Student: The target is the bacterial protein/nucleic acid deglycase HchA: MNILMVLTSHDKLGDTGKKTGFWLEEFAAPYYAFLDAGVNITIASPAGGQPPLDPSSDTPDAQTKDTKRFKEDSEAQERLATTKKLADMKAEDFDSVFYPGGHGPMWDLAVDKNSIELIETFIKQDKPVAFVCHSPAALKNVKIDSEYLVKGKTVTGFSNTEEEAVQLTDVVPFLLEDVLKANGGNYEKSSDWESFVVEDGLLITGQNPASSEEAAKRLMAKIQA

The starting minibinder is: QHRDESEETEEERELRMQIMAAAQRMARDADGGGPDPSEIMALMWLMNRLQKAIAENEERRRR

Computed backbone of the complex, before any changes:
Amino acid sequence: MNILMVLTSHDKLGDTGKKTGFWLEEFAAPYYAFLDAGVNITIASPAGGQPPLDPSSDTPDAQTKDTKRFKEDSEAQERLATTKKLADMKAEDFDSVFYPGGHGPMWDLAVDKNSIELIETFIKQDKPVAFVCHSPAALKNVKIDSEYLVKGKTVTGFSNTEEEAVQLTDVVPFLLEDVLKANGGNYEKSSDWESFVVEDGLLITGQNPASSEEAAKRLMAKIQA
Amino acid sequence: QHRDESEETEEERELRMQIMAAAQRMARDADGGGPDPSEIMALMWLMNRLQKAIAENEERRRR
Repeated sequence: MNILMVLTSHDKLGDTGKKTGFWLEEFAAPYYAFLDAGVNITIASPAGGQPPLDPSSDTPDAQTKDTKRFKEDSEAQERLATTKKLADMKAEDFDSVFYPGGHGPMWDLAVDKNSIELIETFIKQDKPVAFVCHSPAALKNVKIDSEYLVKGKTVTGFSNTEEEAVQLTDVVPFLLEDVLKANGGNYEKSSDWESFVVEDGLLITGQNPASSEEAAKRLMAKIQA
Repeated sequence: QHRDESEETEEERELRMQIMAAAQRMARDADGGGPDPSEIMALMWLMNRLQKAIAENEERRRR
């Protein structure tokens, strides 16, 4: 079983002067769920090399079991520091793809032509795709047969209420919930910060960081089905 | 054997300590621009994780 993980290369939180990137739990939980299941993992980002990490996702006071494991895992750290360039990835080499979130994907992966074409190719090859938190932004411009991939599908992602709670409604380039709905998705959510994963055919989406492990487990179960 | 809800697990105690430390960090890092959004996110998720841990401990005790 071969799974591709795609991380953002974007590090600027709009015009705020603050940094953003991927959220560490959303990489670590899926990574170890895959690793412990014997999956061959490849990690890519648009720029290659070290993807930018949201600094607040890796503080001593905000650790999970998986982020603690990652901090002691020099091999995993090296793999994350040397991500492949997204443009070099071919869908035929993998059984599926997992997109960790954080705010970064809203800016780069939503419009990255290599990401868009990769997702479209996975779907055309009858392979599942998974996204958590803000990474469903990568679906914004994805189309199959001239229709938005999300049209008529149950989907989730970082909600408008979660975005308002973190005071970024006026900073993000678009509201993810609104875009998923506008593109014809049947958007669903749970309470803020609760684990919530939906699966509709080949499309698996999770609402927030708490959803990361479940989304990874659902992806592996879908490949084996 | 019945357990009192005031008897916290190690996980609950760790989350409470993390919440306190995260709130203190956010207060120290706040300036004229207000709290850091990513620190808000980390804190809110910690609070939810504590609520979930409490609920799961309560459910385990009822089994």

Tutor: All the structures and binding effects we discuss are computed, not measured.

Student: What do Ala21→Gln and Arg49→Lys do to the binder?

Tutor: Predicted binding is greatly reduced. Ala21, in helix 1, rests against the target's Asp61, and Arg49, in helix 2, hydrogen-bonds to the target's Gln63 backbone. The mutant has no reliable modelled placement, and either mutation could be responsible.

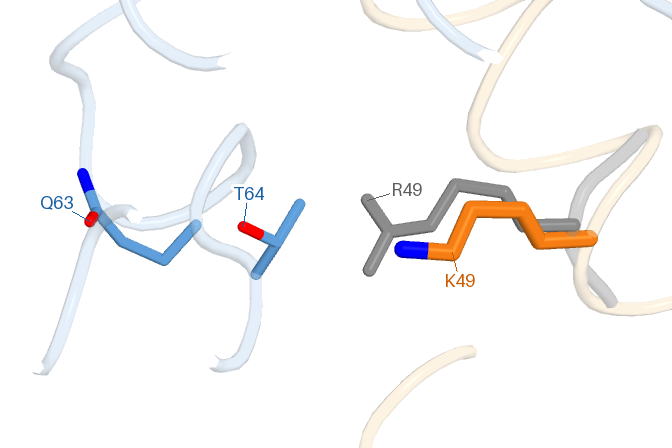
Arg49→Lys near target Gln63 and Thr64, with the old side chain gray, the new one orange and target residues blue. These views use one predicted model apiece and draw its polar contacts as dashes; only those that persist from model to model count as bonds in the text.

Student: And Glu39→Asp with Arg49→Asn?

Tutor: This design ranks far worse than the incumbent, our best so far. Glu39, in helix 2, only grazes the target's Ser56. Shortening Arg49 may cost its reach to the target, but the resulting complex is too uncertain to tell.

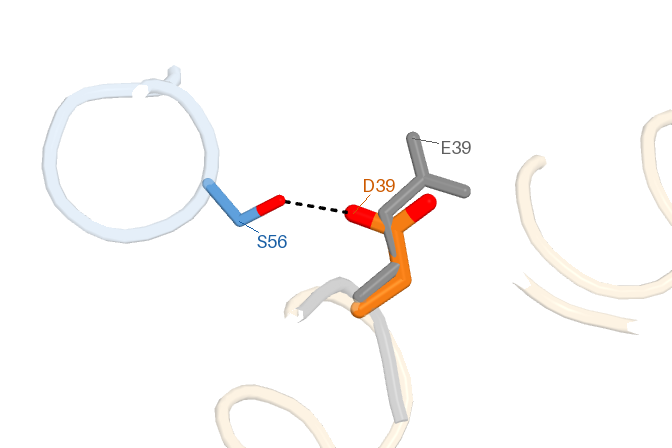
Glu39→Asp beside target Ser56.

Student: What about Trp45→Met?

Tutor: It is predicted to be severely damaging. Trp45, in helix 2, lies against the target's Glu25, Thr64, Pro209 and Ala210, and with methionine no dependable binding arrangement emerges. A slim, flexible chain probably cannot replace that broad ring.

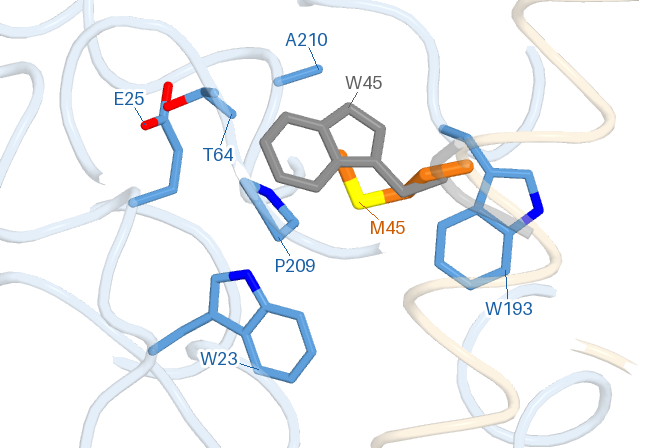
Trp45→Met among target Trp23, Glu25, Thr64, Trp193, Pro209 and Ala210.

Student: How does Ile40→Leu fare?

Tutor: Predicted binding is improved, making this the incumbent. Both side chains pack from helix 2 onto the target's Val166 and Gln167, so the contacts don't explain the gain. Leucine's greater preference for helices may contribute.

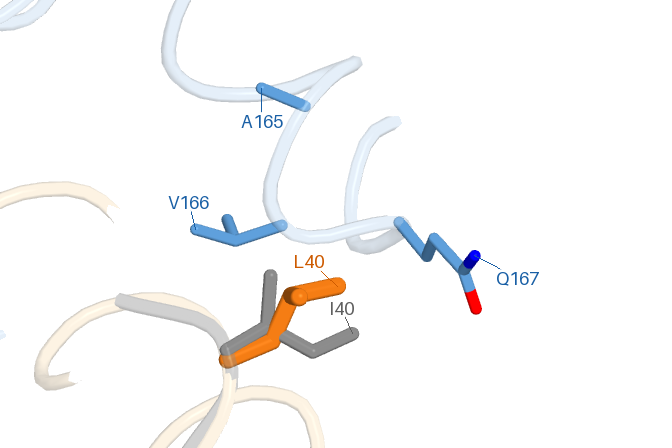
Ile40→Leu beside target Ala165, Val166 and Gln167.

Student: What happens with Gln18→Val and Trp45→His?

Tutor: The modelled interaction gets much weaker, with no trustworthy placement. Gln18, in helix 1, touches the target's Asp61 and hydrogen-bonds to its Gln63 backbone, which valine's side chain cannot do. Histidine is smaller and more polar than Trp45. Either change could matter.

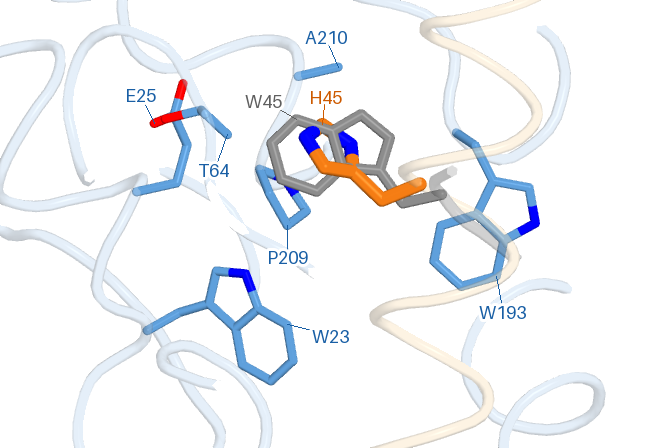
Trp45→His among target Trp23, Glu25, Thr64, Trp193, Pro209 and Ala210.

Student: And Ala21→Ser with Met41→Leu?

Tutor: This is expected to be a stronger binder and becomes the incumbent. Ser21 still rests on the target's Asp61. Leu41, in helix 2, keeps methionine's contacts with the target's Trp23, Phe158, Val166 and Trp193, but loses Pro209. Binder Gln18 gains a hydrogen bond to the Asp61 backbone, while Ala22 and Arg49 lose their hydrogen bonds and Trp45 leaves target Trp193. Leucine may suit this hydrophobic pocket by being less flexible, though neither mutation can be credited alone.

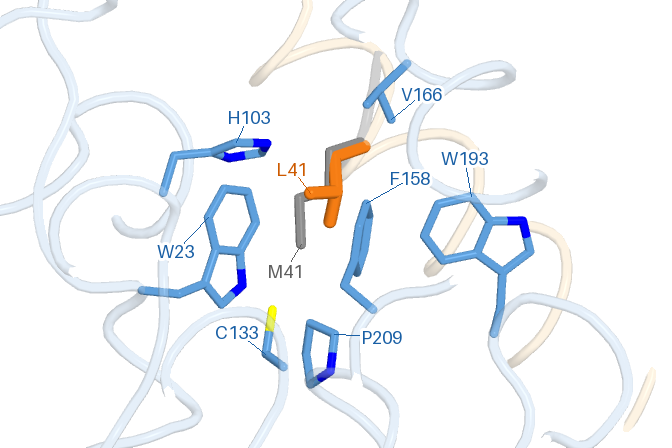
Met41→Leu among target Trp23, His103, Cys133, Phe158, Val166, Trp193 and Pro209.

Student: What does Asn48→Leu do?

Tutor: Predicted binding drops sharply, and the binder's position becomes uncertain. Asn48, in helix 2, sits against the target's Trp193. Its neighbours there, Asp192 and Glu194, are acidic, so a small polar amide may fit better than a greasy side chain.

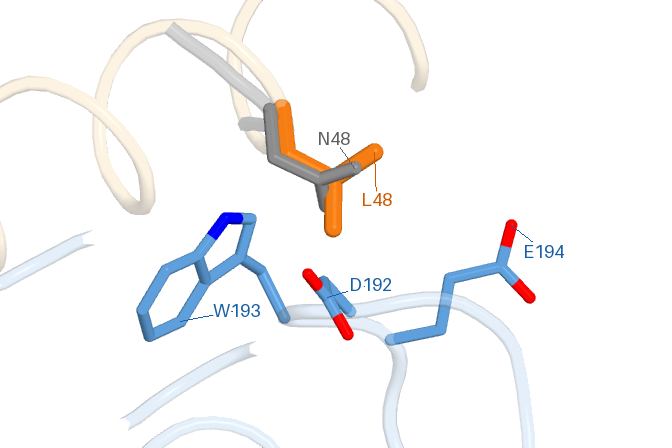
Asn48→Leu near target Asp192, Trp193 and Glu194.

Student: How about Ala42→Leu and Met44→His?

Tutor: The pair is predicted to be advantageous and is carried forward. Both sit in helix 2. Leu42 keeps alanine's contact with the target's Trp23 and also reaches Ala62, while His44 lies on the target's Ala165 and Trp193 as methionine does. Binder Trp45 trades target Ala210 for Trp23. Fuller packing around Trp23, or histidine's ring meeting Trp193, could explain the gain.

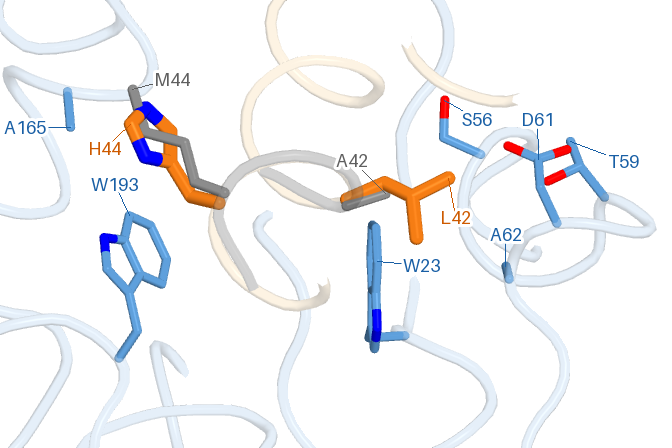
Ala42→Leu and Met44→His with target Trp23, Ser56, Thr59, Asp61, Ala62, Ala165 and Trp193.

Student: And Ala22→Leu with Leu41→Phe?

Tutor: Predicted binding is essentially unchanged, so the incumbent stays. Leu22, in helix 1, keeps alanine's packing on the target's Asp61 and adds a backbone hydrogen bond to it. Phe41 retains leucine's partners and also reaches the target's His103, Cys133 and Pro209. The pocket seems to have room for a ring, but extra contacts need not bring a gain.

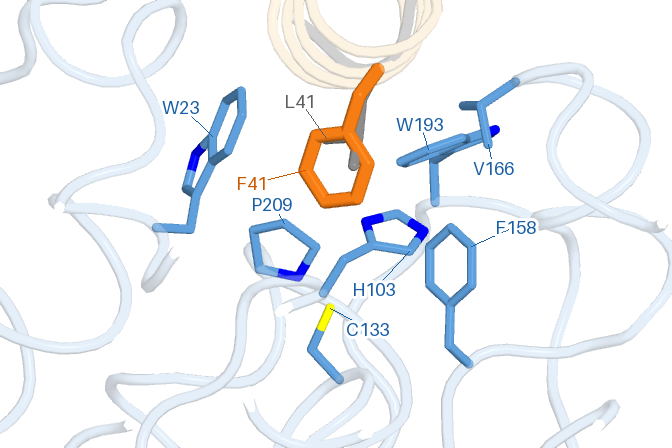
Leu41→Phe among target Trp23, His103, Cys133, Phe158, Val166, Trp193 and Pro209.

Student: What comes of Ser38→Asn and Arg49→Ser?

Tutor: The design ranks far worse. Asn38, early in helix 2, keeps serine's hydrogen bond to the target's Asp54, packs against it and adds a bond to the target's Lys19 backbone. Ser49 loses arginine's light touch on the target's Gln63 and Thr64. These contacts hardly explain such a fall. All three Arg49 replacements accompany large losses, though always with a second mutation.

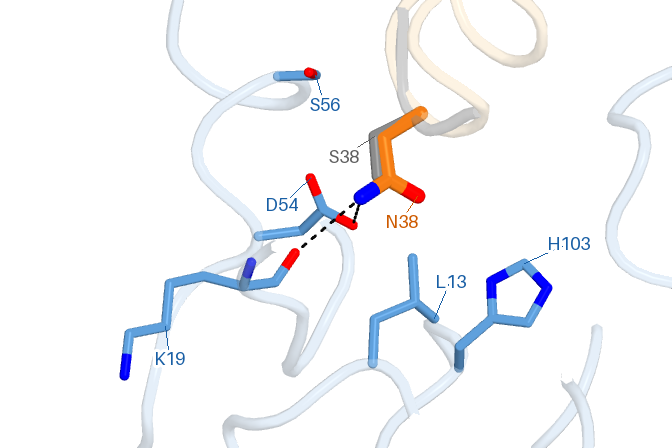
Ser38→Asn near target Leu13, Lys19, Asp54, Ser56 and His103.

Student: What about Gly34→Asp and Pro35→Val?

Tutor: The modelled interaction gets weaker. In the loop between the helices, Gly34 has no steady target partner, whereas Asp34 brushes the target's Lys18. Val35 loses proline's faint contact with target Gln167. Binder Glu39 gains a hydrogen bond to target Ser56, but Asp36 loses its salt bridge to Lys18. Glycine and proline may shape the loop to position that bridge.

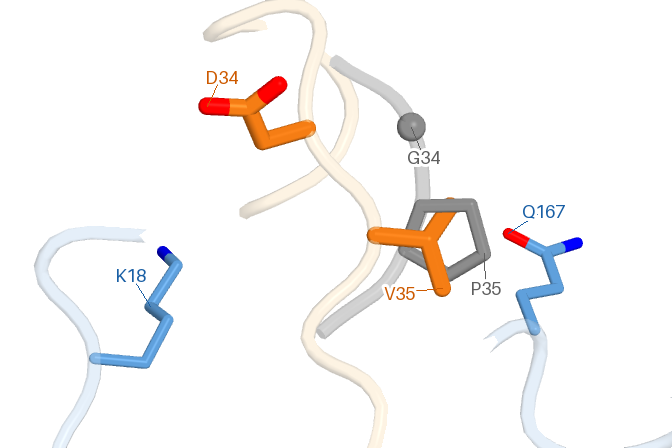
Gly34→Asp and Pro35→Val near target Lys18 and Gln167.

Student: And Glu14→Arg with Gln18→Val?

Tutor: We expect a much weaker binder. Glu14, in helix 1, forms a salt bridge with the target's Lys68, while arginine, positive like lysine, merely skims target Pro60, Asp61 and Gln63. Val18 still touches Asp61 but loses glutamine's hydrogen bonds to the Asp61 and Gln63 backbones. The binder's Asp36 salt bridge goes too. Losing these polar anchors plausibly loosens the fit.

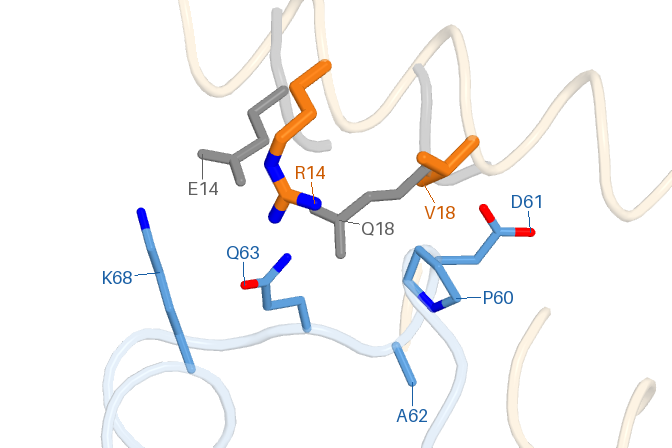
Glu14→Arg and Gln18→Val near target Pro60, Asp61, Ala62, Gln63 and Lys68.

Student: How does Leu46→Gln turn out?

Tutor: Predicted binding is reduced. Leu46, in helix 2, scarcely meets the target's Asp61. Glutamine hydrogen-bonds to that residue's backbone, while binder Gln18 loses its own bond there. Binder Glu39, Trp45 and Arg49 all gain contacts, so the cause is unclear, though the two glutamines may compete.

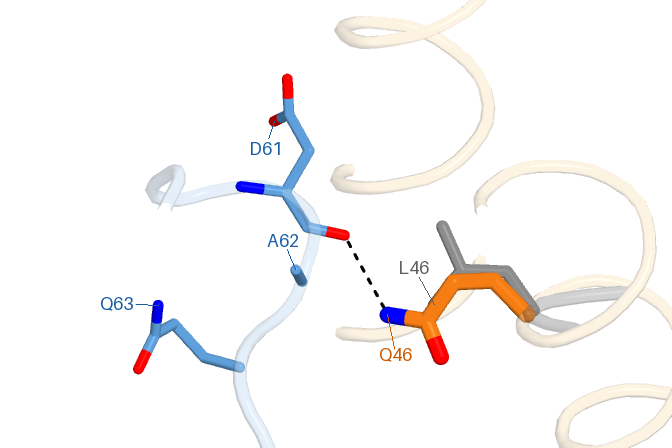
Leu46→Gln near target Asp61, Ala62 and Gln63.

Student: And Asp31→Met?

Tutor: It ranks worse. Neither side chain at this loop position makes lasting contact with the target, but binder Pro37 stops packing on target Lys18. The effect is presumably indirect, perhaps through the loop's shape or charge.

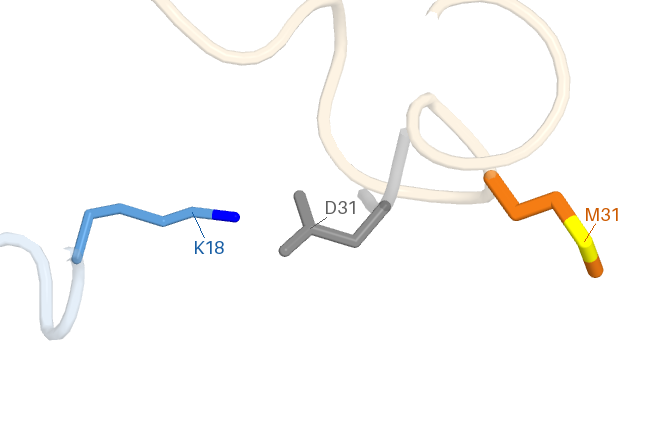
Asp31→Met with target Lys18.

Student: What do Arg25→Thr and Leu41→Ile do?

Tutor: They are predicted to be tolerated, ranking about level with the incumbent, which stays. Arg25, in helix 1, packs on the target's Thr59 and forms a salt bridge with Asp61, whereas threonine only grazes Asp61. Ile41 keeps the target's Trp23, Val166 and Trp193 but loses Phe158. New contacts may compensate: binder Ser38 hydrogen-bonds to target Ser56, and Pro35 settles on target Gln167.

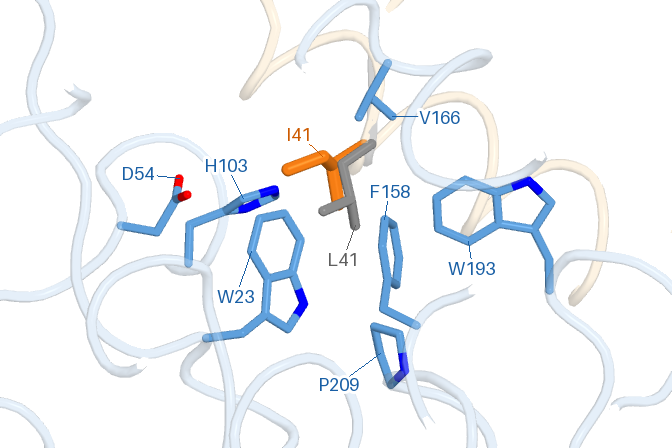
Leu41→Ile among target Trp23, Asp54, His103, Phe158, Val166, Trp193 and Pro209.

Student: And Pro37→Met with Leu40→Phe?

Tutor: Predicted binding is much reduced. Pro37, at the start of helix 2, touches the target's Lys18 and Leu168. Methionine keeps only Leu168, and the binder's Asp36 salt bridge to Lys18 disappears. Phe40 meets the target's Val166 and Gln167 as leucine does. Proline may hold the neighbouring loop in place, but phenylalanine's bulk could also hurt.

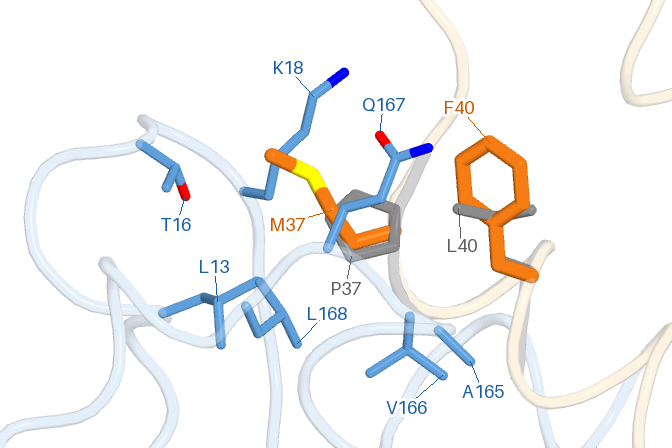
Pro37→Met and Leu40→Phe near target Leu13, Thr16, Lys18, Ala165, Val166, Gln167 and Leu168.

Student: Which design is best overall?

Tutor: The one carrying Ala21→Ser, Ile40→Leu, Met41→Leu, Ala42→Leu and Met44→His. It ranks far better than the start and has a confidently predicted interface: QHRDESEETEEERELRMQIMSAAQRMARDADGGGPDPSELLLLHWLMNRLQKAIAENEERRRR

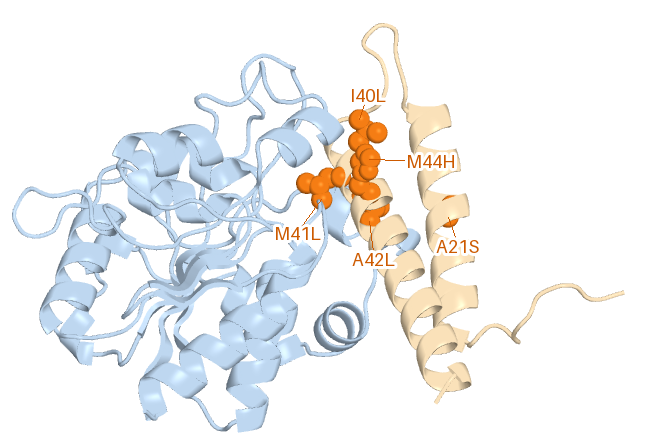
The whole final complex, with the target pale blue, the binder pale orange and side chains that differ from the start as orange spheres.

Student: So what does this target want from a binder?

Tutor: The predictions favor a largely hydrophobic face on helix 2. Binder Trp45 supplies a broad ring against the target's Trp23, Glu25, Thr64 and Pro209. Position 41 takes a nonpolar side chain among the target's Trp23, Val166 and Trp193: leucine in the best design, with phenylalanine and isoleucine tolerated alongside other mutations. Leu40 covers target Val166 and Gln167, while Leu42 and His44, favored as a pair, meet Trp23 and Trp193 respectively.

Around that face, the predictions favor polar anchors: binder Glu14 paired with target Lys68, Gln18 bonded to the target's Asp61 and Gln63 backbones, and Asp36 paired with target Lys18. Arg25's salt bridge appears more dispensable.

They argue against shrinking binder Trp45, putting leucine at 48 or glutamine at 46, and disturbing the loop from Asp31 to Pro37. Arg49 is safest kept, although its role is never isolated. Added contacts alone are no reason to expect stronger binding.